A methionine on a helix of the target, a type II toxin-antitoxin system MqsR family toxin from bacteria, lies at the center of the site considered here. Around it are further hydrophobic side chains, two acidic residues and a short polar loop. The binder is a nanobody. All structures and outcomes below are computed by a structure prediction model, and none has been tested experimentally.

Target sequence: MEKRKPHYGLDALKMLLLHESTRIVTRSGRLGAAMLGYFDDEAMVSRVIRLVPREFYKSMTTYGNSRIWQDVYRTKDGNVGIYVKLQKSLDGKGVIISFKPLDEEVV

Starting nanobody sequence: QVQLVESGGALVQPGGSLRLSCAASGFTVSKNLIRWYRQAPGKEREWVAGMSGRYNYISYEDSVKGRFTISRDDARNTVYLQMNSLKPEDTAVYYCNVAKSKEYWGQGTQVTVSS

Numbering is sequential along each chain and follows no antibody scheme. In the starting design, the central methionine, target M15, is contacted by binder R35, W47 and Y57. CDR2 reaches the target's helical residues L18, E42, V45, S46 and I49, while CDR3 meets the loop from H19 to T22. Framework residues lie against target D11. Each candidate makes one replacement in the best design so far and is compared with that design.

## Candidate 1: R54K

R54K shortens a basic side chain in CDR2, where the arginine forms a salt bridge with target E42. Predicted binding is improved, and the replacement is carried forward. K54 preserves the salt bridge and also packs against E42. The flexible lysine probably fits more closely alongside the glutamate while supplying the same charge.

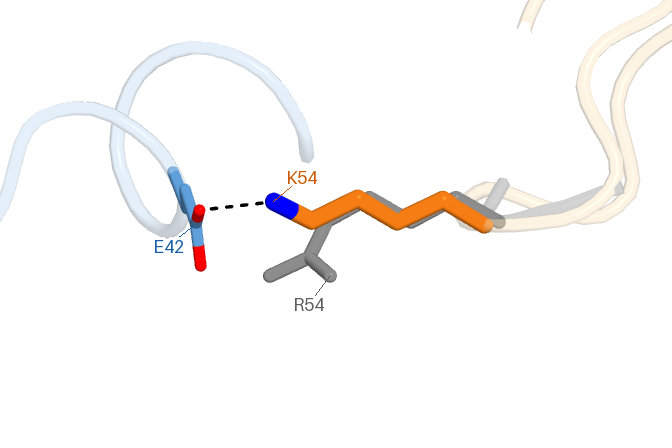
R54K is shown with target E42, with the old side chain in gray, the new one in orange and the target residue in blue. Throughout, dashed lines are the polar contacts of just the one model drawn; only those that persist from model to model count as bonds in the text.

## Candidate 2: G50N

G50N adds a polar side chain in CDR2 at a glycine that only grazes target M15. The candidate is far inferior by the score, and G50 stays. No reliable pose is obtained, so new contacts cannot be assigned. There may be too little room for a side chain this close to the target helix.

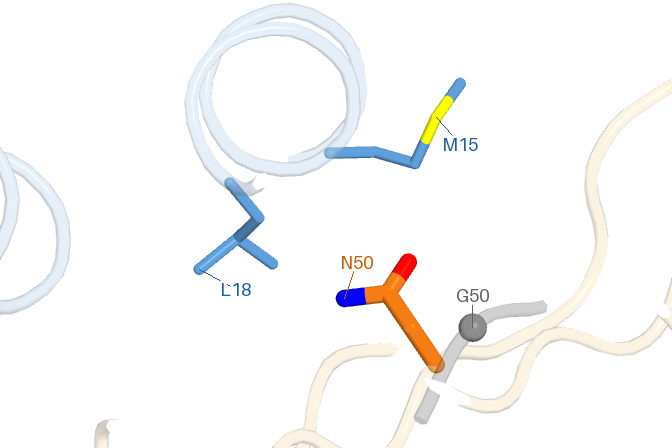
G50N is shown beside target M15 and L18.

## Candidate 3: Y55W

In the best design so far, Y55 of CDR2 rests against target L18, V45, S46 and I49. With Y55W, computed binding goes up, and the tryptophan is retained. W55 packs against L18, E42, V45 and S46 and forms a hydrogen bond to the L18 backbone, although the I49 contact is gone. The indole appears to suit this patch by combining a broad nonpolar face with a well-placed hydrogen bond donor.

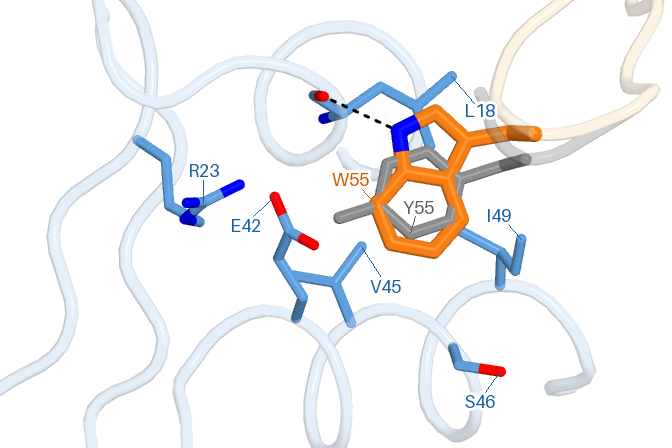
Y55W is shown among target L18, R23, E42, V45, S46 and I49.

## Candidate 4: S59N

S59N exchanges one polar CDR2 residue for another, at a serine that hydrogen bonds to target D11. Predicted binding is essentially unchanged, so the design keeps S59. The asparagine maintains the hydrogen bond and adds packing against D11. It seems to fill the same role as serine, with no evident benefit from the extra contact.

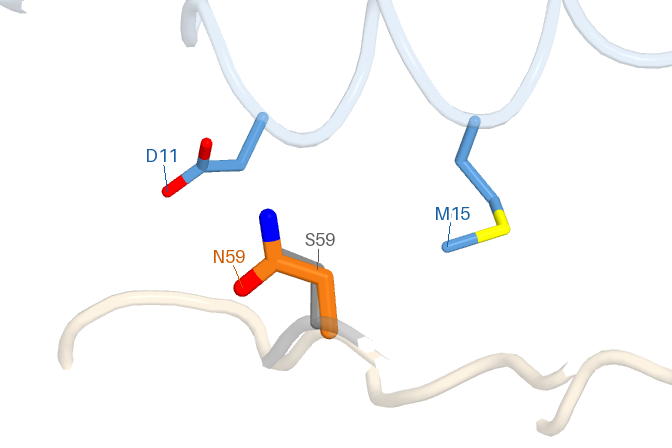
S59N is shown with target D11 and M15.

## Candidate 5: K102D

K102D reverses the charge of a CDR3 residue that makes only marginal contact with target S21. The replacement is computed to be unfavorable and is dropped. D102 is just as peripheral as the lysine, so direct contacts do not explain the result. A longer-range electrostatic effect or a change in the loop's preferred shape is possible.

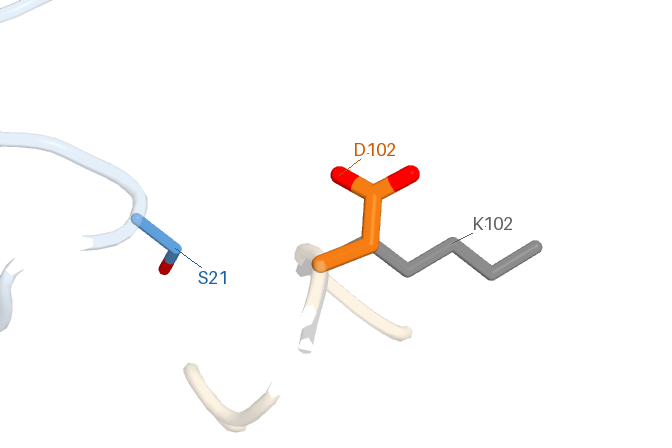
K102D is shown near target S21.

## Candidate 6: W55R

W55R puts a charged side chain in place of the indole that bonds to the target's L18 backbone and covers L18, E42, V45 and S46. Computed binding goes down sharply, and W55 remains. R55 still touches L18, and it forms a salt bridge with E42 and a hydrogen bond to S46. However, the backbone bond and the V45 packing disappear, as does the salt bridge from binder K54 to E42. The arginine apparently takes over its neighbor's partner while leaving hydrophobic surface less well covered.

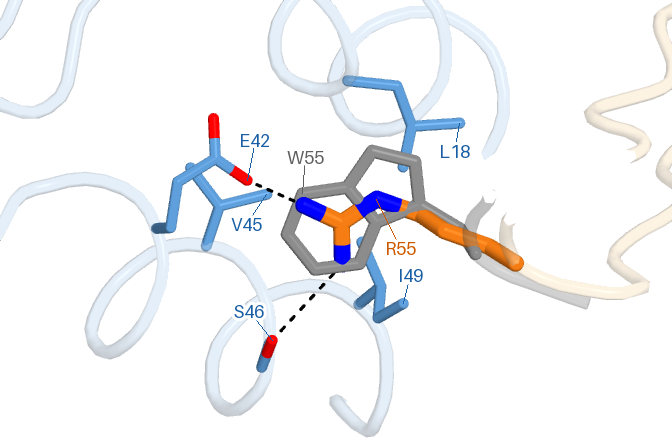
W55R is shown among target L18, E42, V45, S46 and I49.

## Candidate 7: G50V

G50V places a branched nonpolar side chain where glycine lightly brushes target M15. Predicted binding is reduced, and the candidate is set aside. V50 packs against M15 and L18, and binder Y57 gains contact with target K14. At the same time, Y57 loses M15, binder R35 loses its hydrogen bond to the M15 backbone, and binder K100 loses its backbone hydrogen bond to target S21. Together with G50N, this suggests that added bulk here, polar or not, disturbs the surrounding fit.

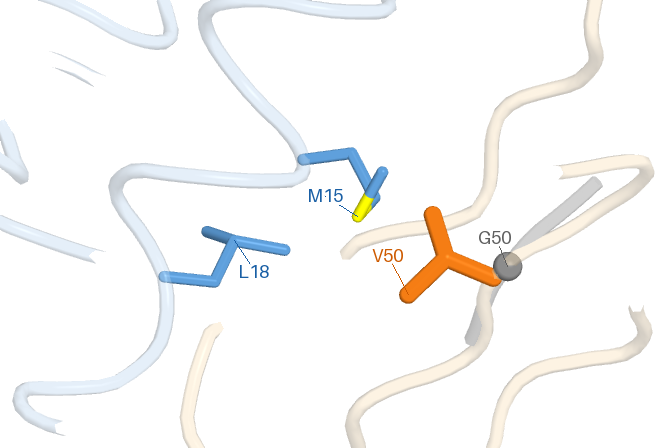
G50V is shown beside target M15 and L18.

## Candidate 8: S59K

S59K introduces a positive charge at the serine that hydrogen bonds to target D11. By the score, this candidate is much inferior, and it is not adopted. K59 lies against D11 and M15 but forms neither a hydrogen bond nor a salt bridge with the aspartate. Lysine is probably too long to bring its amine to a carboxylate that serine and asparagine both reach.

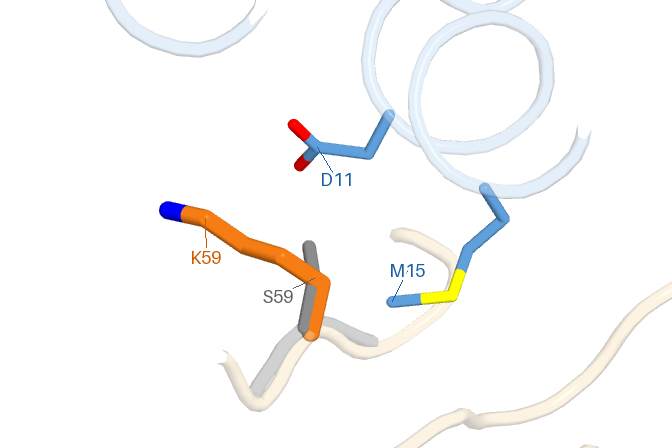
S59K is shown with target D11 and M15.

## Candidate 9: A99Y

A99 in CDR3 packs against target H19 and hydrogen bonds to it through the backbone. A99Y, which adds an aromatic ring, is computed to be strongly unfavorable, and alanine is kept. The model cannot place this candidate on the target with confidence. A plausible cause is that the ring does not fit where the two loops approach each other.

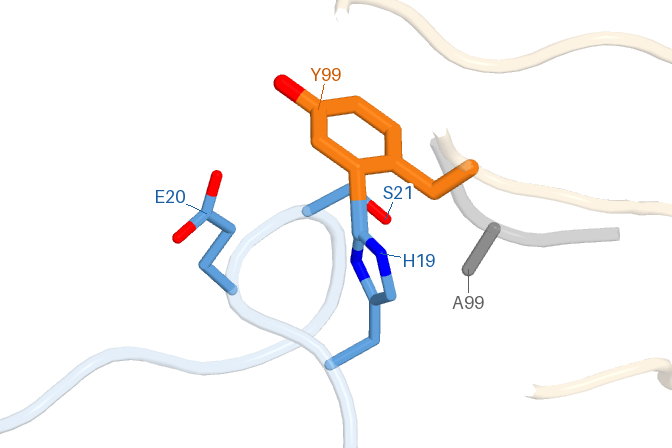
A99Y is shown near target H19, E20 and S21.

## Candidate 10: A99V

A99V makes a smaller addition to the same alanine, with its packing and backbone hydrogen bond to target H19. Predicted binding is greatly reduced, so A99 stays. V99 touches H19 but lacks the hydrogen bond. The backbone of binder K100 switches its bond from target S21 to H19, binder R35 loses its bonds to M15 and T22, and binder Y57 gains contact with K14. Two extra methyl groups seem enough to shift the interface, consistent with the tight space inferred from tyrosine.

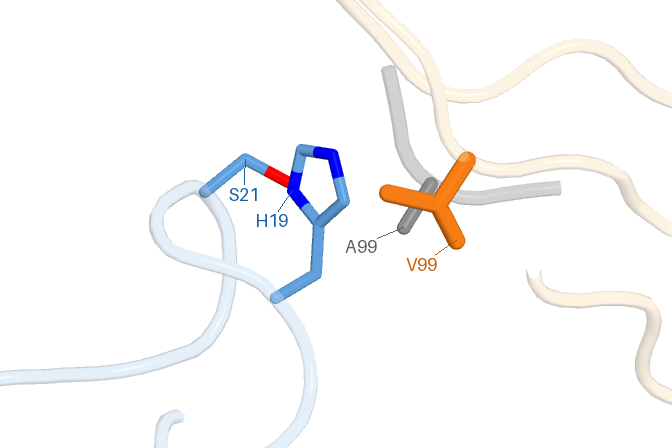
A99V is shown with target H19 and S21.

## Candidate 11: E103N

E103N substitutes a shorter, neutral residue for the CDR3 glutamate that rests on target T22. Computed binding goes down, and the replacement is discarded. N103 forms a hydrogen bond to target S21, but the T22 packing and the backbone bond from binder K100 to S21 are both lost. The new bond probably displaces an existing one, leaving nothing to offset the lost packing.

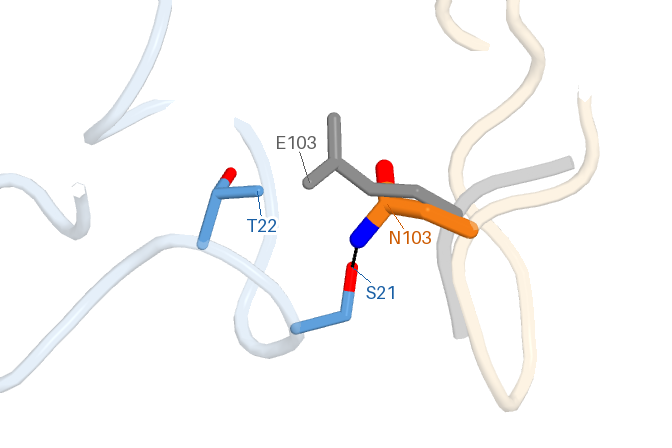
E103N is shown with target S21 and T22.

## Candidate 12: S59T

S59T adds a methyl group to the serine that hydrogen bonds to target D11. The result is inferior by the score, and serine is retained. T59 keeps the bond and packs against D11. Elsewhere, binder L33 gains contact with target M15, while binder R35 loses its hydrogen bond to the M15 backbone. Since asparagine is tolerated, branching next to the backbone may be what unsettles the fit.

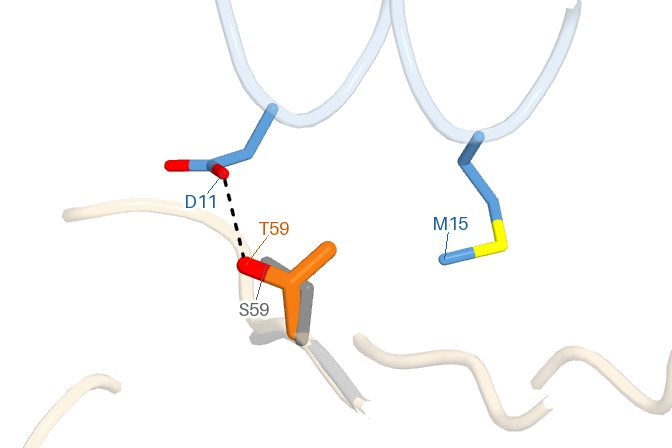
S59T is shown with target D11 and M15.

## Candidate 13: L33V

L33V shortens a hydrophobic CDR1 side chain that packs against target L18. This replacement is computed to be favorable and joins R54K and Y55W in the best design so far. V33 maintains the L18 contact, and binder Y57 gains packing against target K14. The smaller residue may let the surfaces settle together more easily. The K14 contact is not a sufficient explanation, because it also appears with G50V and A99V.

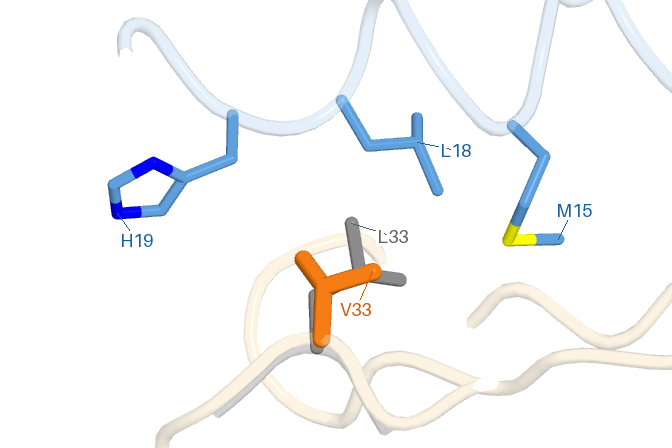
L33V is shown with target M15, L18 and H19.

## Candidate 14: K102R

K102R preserves the positive charge of the CDR3 lysine that skims target S21. Predicted binding stays about level, and K102 is kept. The arginine likewise makes little contact with S21. Taken with K102D, this suggests that charge matters more than side-chain shape at this edge of the interface.

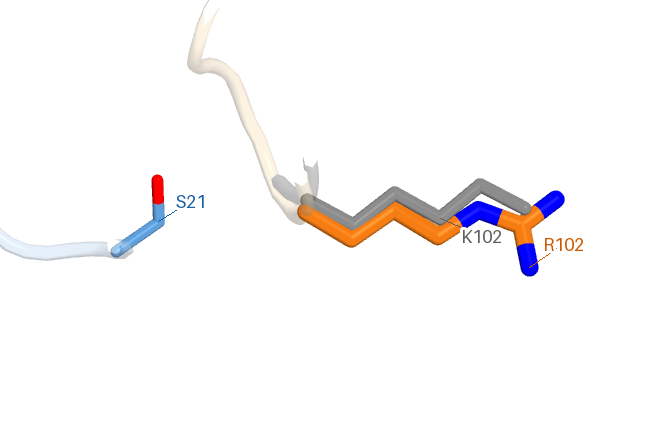
K102R is shown near target S21.

## Candidate 15: W55H

W55H puts a smaller ring in place of the tryptophan that spans target L18, E42, V45 and S46 and bonds to the L18 backbone. Predicted binding is reduced, and the tryptophan stays. H55 touches L18 and hydrogen bonds to E42, but it loses V45, S46 and the backbone bond. As with arginine, a polar interaction with E42 does not appear to make up for a large aromatic surface.

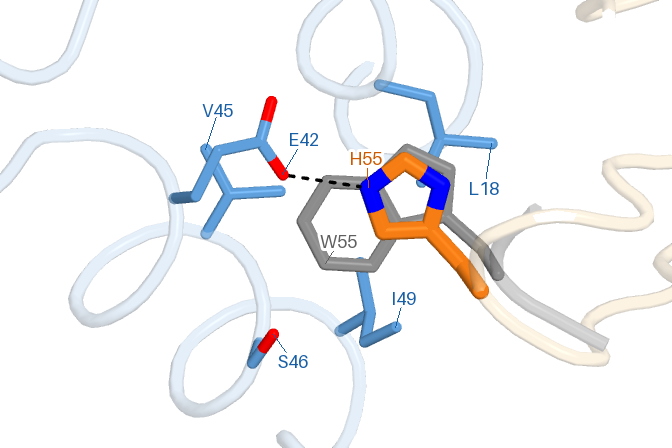
W55H is shown among target L18, E42, V45, S46 and I49.

## Candidate 16: R35L

R35 in CDR1 packs against target M15 and hydrogen bonds to both the M15 backbone and T22. With R35L, computed binding falls steeply, and the arginine is retained. The prediction yields no trustworthy arrangement of the complex. Leucine is shorter and its side chain cannot form either hydrogen bond, which probably removes a link between the target's helix and the adjoining loop.

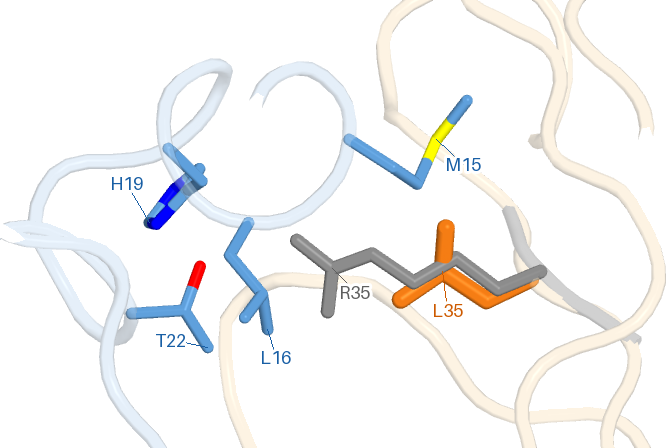
R35L, laid onto the earlier design's pose, is shown with target M15, L16, H19 and T22.

## The final design and the target's preferences

The best design overall is candidate 13, which carries L33V, R54K and Y55W. Its predicted binding is much improved over the starting design, and its interface is modelled with confidence.

Final nanobody sequence: QVQLVESGGALVQPGGSLRLSCAASGFTVSKNVIRWYRQAPGKEREWVAGMSGKWNYISYEDSVKGRFTISRDDARNTVYLQMNSLKPEDTAVYYCNVAKSKEYWGQGTQVTVSS

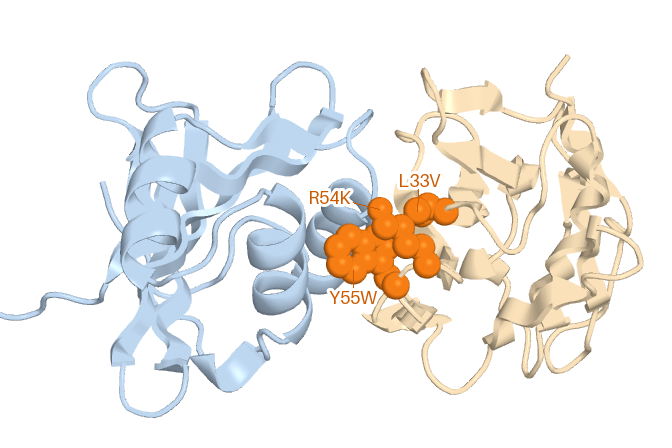
The whole final complex is shown with the target in pale blue, the binder in pale orange and the side chains that differ from the start as orange spheres.

The predictions favor a binder that covers the hydrophobic surface around target M15 and L18 while preserving hydrogen bonds to the target backbone. At binder position 35 they favor arginine, which reaches both M15 and T22. At position 55 they favor a large aromatic residue, with tryptophan the best of those tried. Lysine at 54 pairs with target E42, and a compact valine at 33 suits L18. Binder W47 and Y57 also pack around M15, and K65 pairs with D11, although these positions were not varied.

Close to the target, the predictions favor small residues: glycine at 50 and alanine at 99, the latter beside the backbone bond from binder K100 to target S21. Position 59 accepts serine or asparagine, although it makes no clear contact in the final model. Glutamate at 103 is preferred over asparagine against target T22, and position 102 accepts either lysine or arginine.

The replacements to avoid, according to the predictions, are added bulk at 50 or 99, threonine or lysine at 59, aspartate at 102, and any that trade away the aromatic coverage at 55 or the hydrogen bonds of R35. A new contact is of little predicted value on this target when it displaces those already holding the interface together.